A tryptophan on a beta strand, flanked by aliphatic side chains and several lysines and arginines, is the most distinctive residue of this site on SsrA-binding protein from Fibrobacterota. Its designed partner was a 63-residue minibinder. All structures and effects on binding described here were computed, not measured.

Target sequence: MFETMKNIAQNRKAFHDYEILDKVEAGIALTGAEVKSIRAGKVNLTDSYAQCIHGEIFITSLHISTYERGGLYTPDPYRKRKLLLKKRQIIEFCNEVERKHLTLIPLSLYFKEQWVKVELGLCRGRKKFDKRQKIADEESKRRISQLFGKRR

Starting binder: DGLEVPRQYLEYFRQQPDMSAEDLAWMKEGFAGTIRNELKDPAEAAELQRLVAEFEREWLAAQ

The predicted pose of the binder on its target:
Amino acid sequence: MFETMKNIAQNRKAFHDYEILDKVEAGIALTGAEVKSIRAGKVNLTDSYAQCIHGEIFITSLHISTYERGGLYTPDPYRKRKLLLKKRQIIEFCNEVERKHLTLIPLSLYFKEQWVKVELGLCRGRKKFDKRQKIADEESKRRISQLFGKRR
Amino acid sequence: DGLEVPRQYLEYFRQQPDMSAEDLAWMKEGFAGTIRNELKDPAEAAELQRLVAEFEREWLAAQ
């Protein structure tokens, strides 16, 4: 029987903003209400990031909309959520973050059987020389848009 | 150490204040999938089955 993995969300902006140096699969501590919201597609991974806090890794600014049945108990849509990893993996990634001033970015969410999994990226922000290329592209777009809007 | 992550899931679930019967059933099916598809060591599979059964007994006692 196939083991099925179902894609839920991808952090497309992260692939443009960061150089991805390494990846790891993590579990994520979710309530049943949050899992139901994710099945309904009510999740946003954009601008989320992860932090090392007291020997654990937490995902921050992951938005999971309130499921309507959760009216009796409704988690904050932006609550911090603990990532579930082996201790060796946490130590390795958190040491790299601190030593090399890197950032942990959730790259994708997917189902692996019943469980929601996070692809966690060890990332470096892109350097200033990419900024020159973006400025050139924006100057071209600015010439076109002068008919309709303000630049800057 | 195939149980390191499953134990973290169980610890998290123990801390949830309003786990419904539906939530319990979902959790049990998730761990059944782990046993079928991820755990190669029969001793680890048996231990996870025991831990899930222990969780369910505690949950029932708290209802």

The binder began with two helices against the target. Its Tyr9, Phe13, Trp26 and Phe31 surrounded that tryptophan, Trp115, while its Glu4, Val5 and Gln8 lay along target residues Leu84 to Lys87. Each mutant was built from the best design so far, the baseline, and compared with it.

## Mutant 1: S20D

S20D made no appreciable difference in silico and was set aside. Neither serine nor aspartate at this binder loop position kept a steady contact with the target.

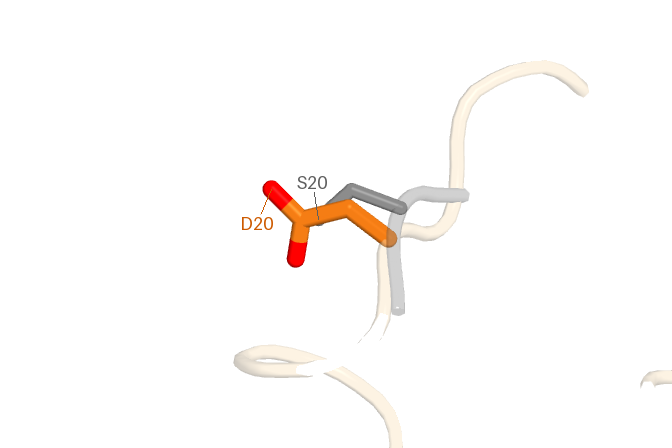
S20D, with the old side chain gray and the new one orange; target residues, blue in other close-ups, are too distant to appear. Each close-up shows one of several predicted models, with close polar atoms joined by dashes; the discussion ignores those that don't recur across predictions.

## Mutant 2: E22D, G30A, T34M

Together, E22D, G30A and T34M underperformed the baseline in silico. In helix 2, the shorter Asp22 lost the salt bridge to target Lys36, and Met34 traded a hydrogen bond to target Trp115 for packing. Those losses may have outweighed Ala30's added contact with target Gln114 and Trp115.

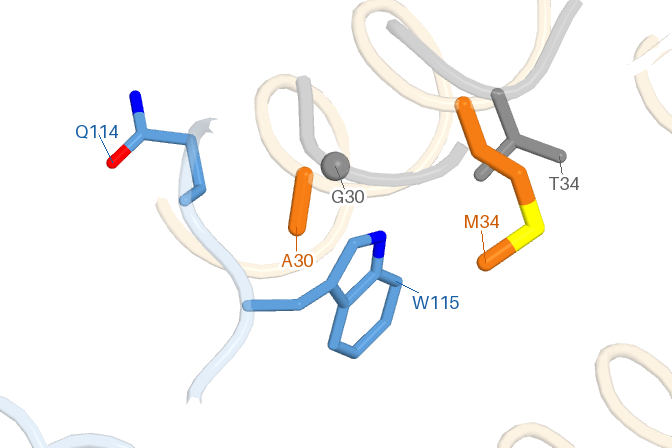
G30A and T34M beside target Gln114 and Trp115.

## Mutant 3: Q8S, W26F, G30E

The Q8S, W26F and G30E mutant underperformed badly in silico and could not be placed reliably on the target. Binder Gly30 had hydrogen-bonded to target Trp115 through its backbone, so glutamate may have crowded that spot, though the other substitutions also shrank contacting side chains.

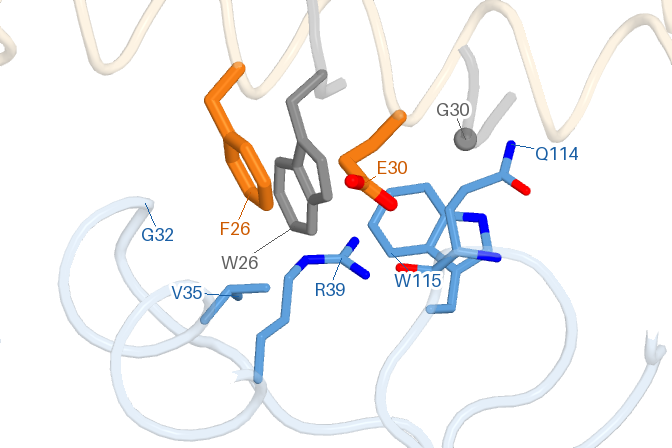
W26F and G30E near target Val35, Arg39 and Trp115.

## Mutant 4: Y12M

Y12M outperformed the starting design in silico and became the baseline. Methionine kept this helix 1 position against target Ala29 and Leu30 but gave up a hydrogen bond to Arg79, while binder Tyr9 gained one to target Lys117. The patch may suit a nonpolar side chain better than one bearing a hydroxyl.

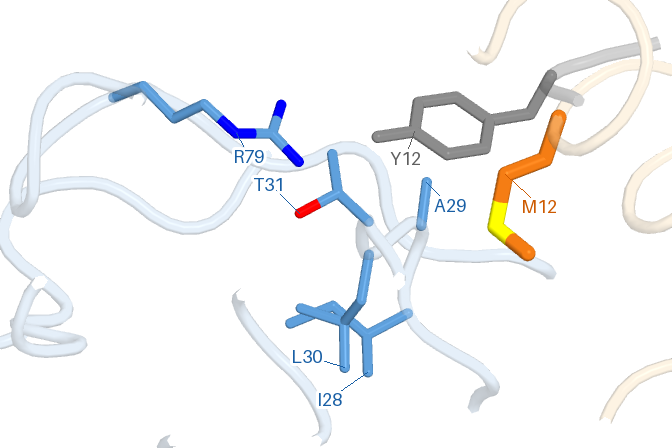
Y12M beside target Ala29, Leu30 and Arg79.

## Mutant 5: E4L, R36K, E38D

Combining E4L, R36K and E38D produced a mutant that greatly underperformed in silico. Its pose was uncertain. Previously, binder Glu4 had hydrogen-bonded to the backbone of target Lys87, which leucine's side chain cannot do, and binder Arg36 had paired with target Glu113. Binder Glu38 had only grazed the target.

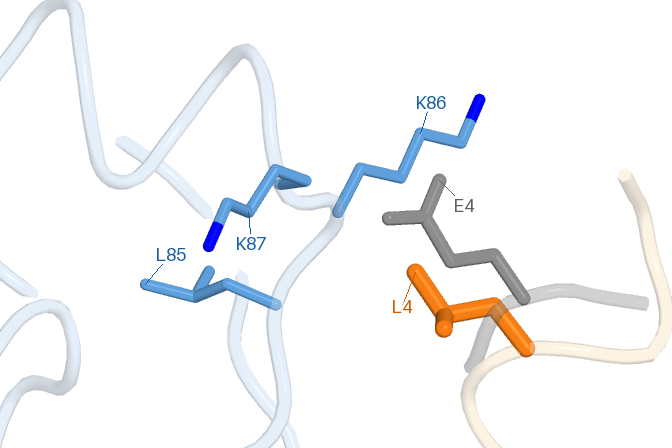
E4L near target Leu85, Lys86 and Lys87.

## Mutant 6: E4D, Q8V, F31Y

With E4D, Q8V and F31Y, the binder underperformed by a wide margin in silico. No dependable complex emerged. Shortening binder Glu4 and removing the Gln8 amide may have disrupted their hydrogen bonds to the target backbone, while Tyr31 added a polar group to a ring that had rested on target Trp115.

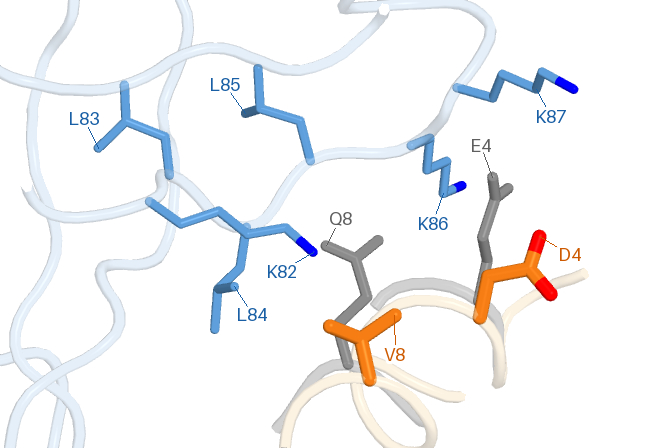
Q8V and E4D laid onto the earlier pose, along target Lys82 to Lys87.

## Mutant 7: E4Q, G30I, N37L

E4Q, G30I and N37L sharply underperformed in silico, leaving the binder's position unresolved. Branched Ile30 may not have fitted where glycine approached target Trp115. Leu37 also lacked the amide that had bonded to target Glu113, and Gln4 removed a negative charge beside target Lys86.

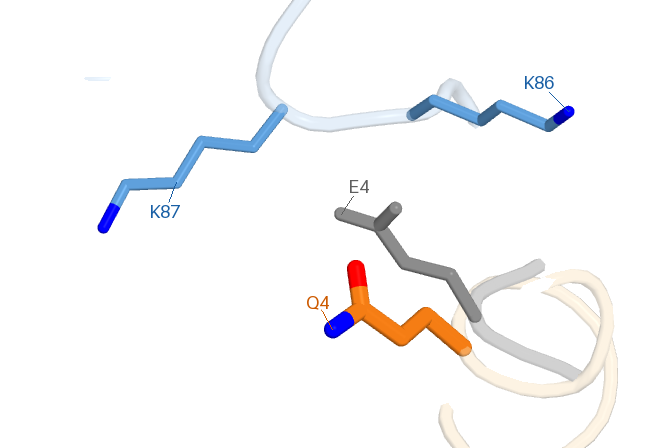
E4Q laid onto the earlier pose, near target Lys86 and Lys87.

## Mutant 8: Y9F

The single substitution Y9F underperformed heavily in silico. The binder's ring still met target Leu84 and Trp115, and now Gly27, but its hydrogen bond to Lys117 was gone. Binder Trp26 gained contact with target Arg39. The hydroxyl appeared important, though perhaps not solely for that bond, which the starting design lacked.

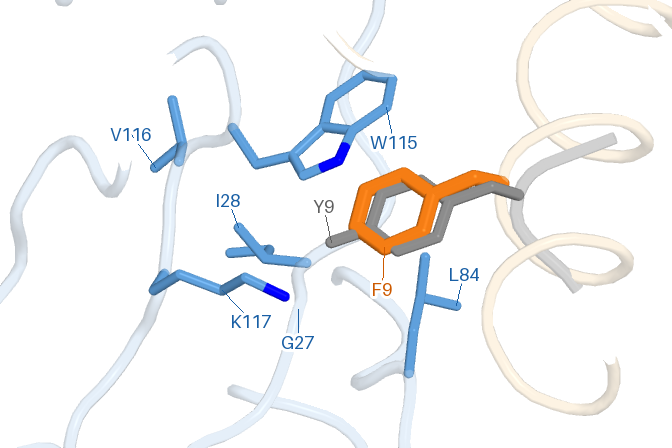
Y9F among target Gly27, Leu84, Trp115 and Lys117.

## Mutant 9: Q8I, E22D, M27Q

In silico, Q8I, E22D and M27Q severely underperformed the baseline. With no trustworthy pose, the cause was unclear. Ile8 could not reproduce glutamine's side-chain bond to the backbone of target Leu85, and Asp22 may have fallen short of target Lys36. Binder Met27 had merely brushed target Trp115.

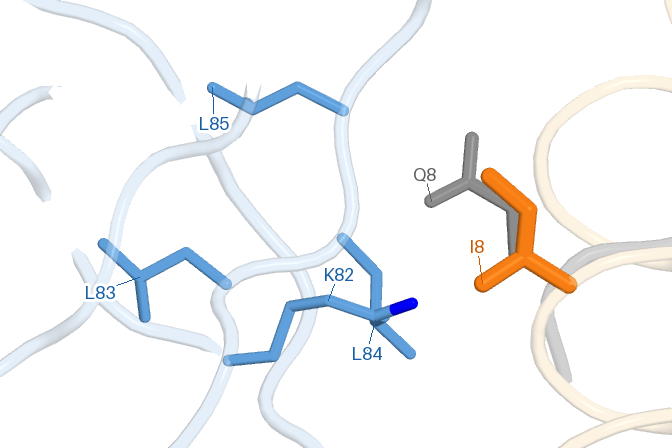
Q8I alongside target Leu84 and Leu85.

## Mutant 10: E4D, V5M, G30Y

A mutant carrying E4D, V5M and G30Y greatly underperformed in silico and had no convincing placement. Tyrosine may have been too bulky for the glycine's spot beside target Trp115, but the two helix 1 substitutions could also have disturbed contacts with target Leu85 to Lys87.

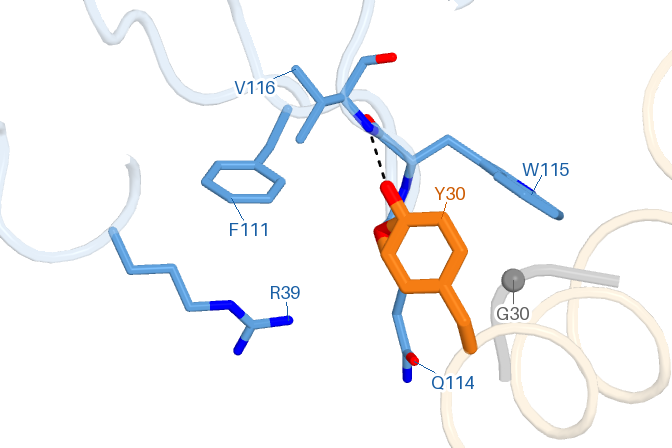
G30Y near target Arg39, Gln114 and Trp115.

## Mutant 11: D1S

D1S roughly matched the baseline in silico and was not kept. Charged or neutral, the binder's first residue only skimmed target Lys86.

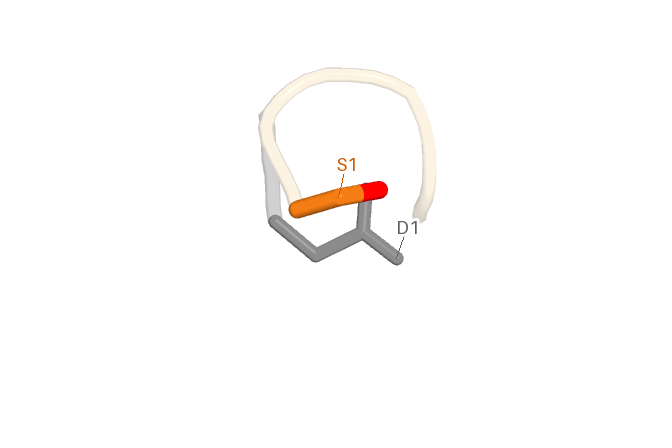
D1S, with no target residue near enough to draw.

## Mutant 12: Q8E, W26E, N37D

The acidic trio Q8E, W26E and N37D underperformed drastically in silico, with no reliable bound arrangement. Binder Trp26 had covered target Val35 and Trp115, a nonpolar surface probably ill suited to glutamate. Asp37 may also have been repelled by target Glu113, the asparagine's former partner.

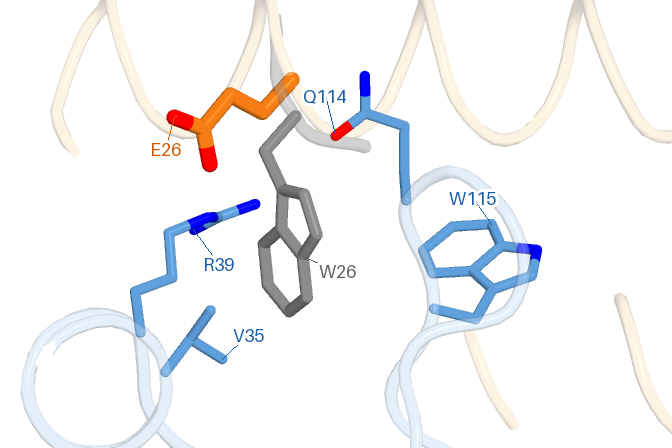
W26E near target Val35, Gln114 and Trp115.

## Mutant 13: M12F, Q16T, S20D

M12F, Q16T and S20D outperformed the baseline in silico, and all three were carried forward. Phe12 retained target Ala29 and Leu30 and extended to Thr31 and Arg79. Thr16 exchanged a hydrogen bond to the backbone of target Gly32 for contact with Thr31.

Asp20, which had made no difference alone, now formed salt bridges with target Lys36 and Arg69. Binder Asp23 also paired with Lys36, and binder Pro17 met target Tyr73, although binder Tyr9 lost its bond to target Lys117. Broader packing and charge pairing may both have helped.

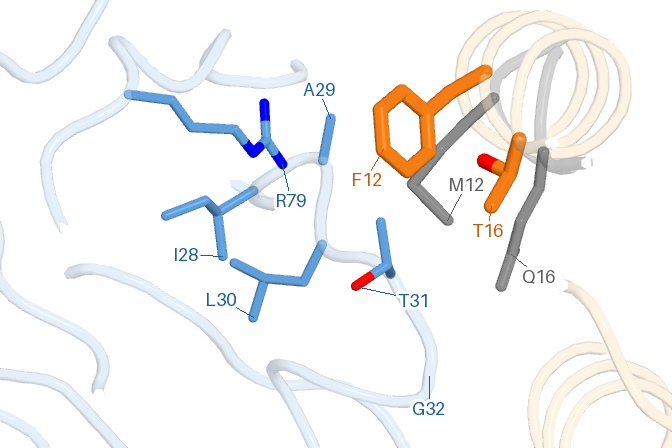
M12F and Q16T beside target Ala29 to Gly32 and Arg79.

## Mutant 14: D18W, E22W, W26R

D18W, E22W and W26R came out about level in silico, so the baseline stood. Both new tryptophans gave up salt bridges, to target Arg69 and Lys36 respectively, and Arg26 touched only target Val35. Trp22 spread across target Gly32, Val35 and Lys36, perhaps offsetting those losses.

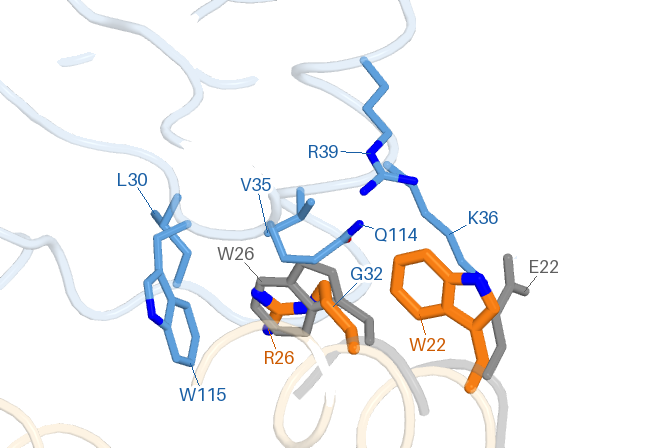
W26R and E22W near target Gly32, Val35, Lys36 and Trp115.

## Mutant 15: D1S, T16Q, M19F

With D1S, T16Q and M19F, the binder outperformed the baseline in silico and replaced it. The contacts did not explain why. Ser1 and the restored Gln16 hardly reached the target, Phe19 made no lasting contact, and binder Asp20 and Asp23 lost their salt bridges to target Lys36.

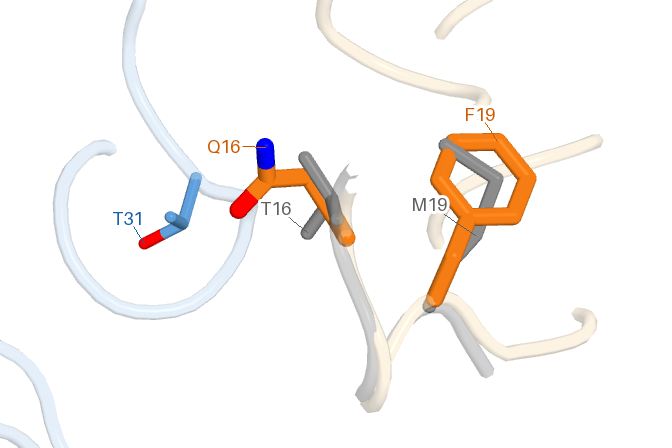
T16Q and M19F with target Thr31.

## Mutant 16: D23F, F31L, N37I

The combination of D23F, F31L and N37I underperformed in silico. Phe23 swapped a salt bridge with target Arg69 for contact with Gly32 and Val35, while Leu31 stayed against target Trp115. Ile37 touched target Glu113 without hydrogen bonding, and binder Arg36 lost its salt bridge there. The new packing apparently failed to replace the polar interactions.

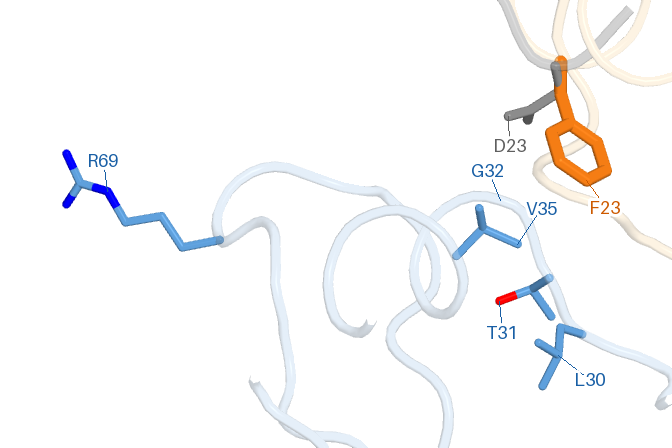
D23F near target Gly32, Val35 and Arg69.

## Mutant 17: E4Y, F12V, F13Y

E4Y, F12V and F13Y underperformed by a large margin in silico. Tyr4 lay along target Leu85 to Lys87 without glutamate's hydrogen bond, and the smaller Val12 reached only target Ala29. Either loss could have mattered, as could the new hydroxyl on Tyr13, which remained against target Trp115.

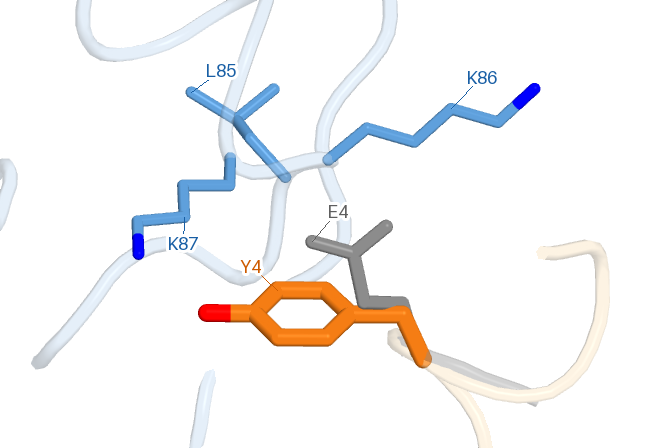
E4Y alongside target Leu85, Lys86 and Lys87.

## The resulting design

Mutant 15 was the best overall and far outperformed the start in silico, with a confidently predicted interface. Its net substitutions were D1S, Y12F, M19F and S20D.

Final binder: SGLEVPRQYLEFFRQQPDFDAEDLAWMKEGFAGTIRNELKDPAEAAELQRLVAEFEREWLAAQ

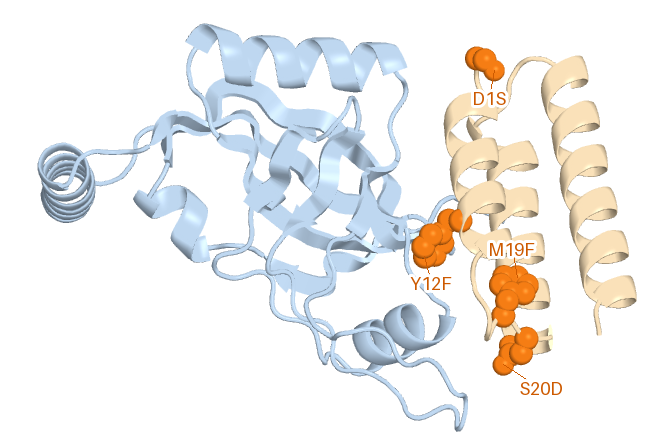
The final complex, with the target pale blue, the binder pale orange and the side chains changed by D1S, Y12F, M19F and S20D as orange spheres.

## What this target wants

The predictions favored aromatic rings around target Trp115, supplied by binder Tyr9, Phe13 and Phe31, with Trp26 nearby on target Val35 and Gln114. Binder Gly30 and Thr34 added hydrogen bonds to Trp115. At binder position 12, a sizeable nonpolar side chain, methionine or phenylalanine, suited target Ala29 and Leu30.

Around that core, the favored designs were polar. Binder Glu4 and Gln8 bonded to the target backbone, acids at binder positions 18, 20, 22 and 23 faced target Arg69 and Lys36, and binder Arg36 and Asn37 engaged target Glu113.

The clearest thing to avoid was removing the binder's Tyr9 hydroxyl. Every mutant that replaced binder Glu4, Gln8, Gly30 or Asn37 also underperformed, so the predictions favored keeping them, although none of those positions was changed alone.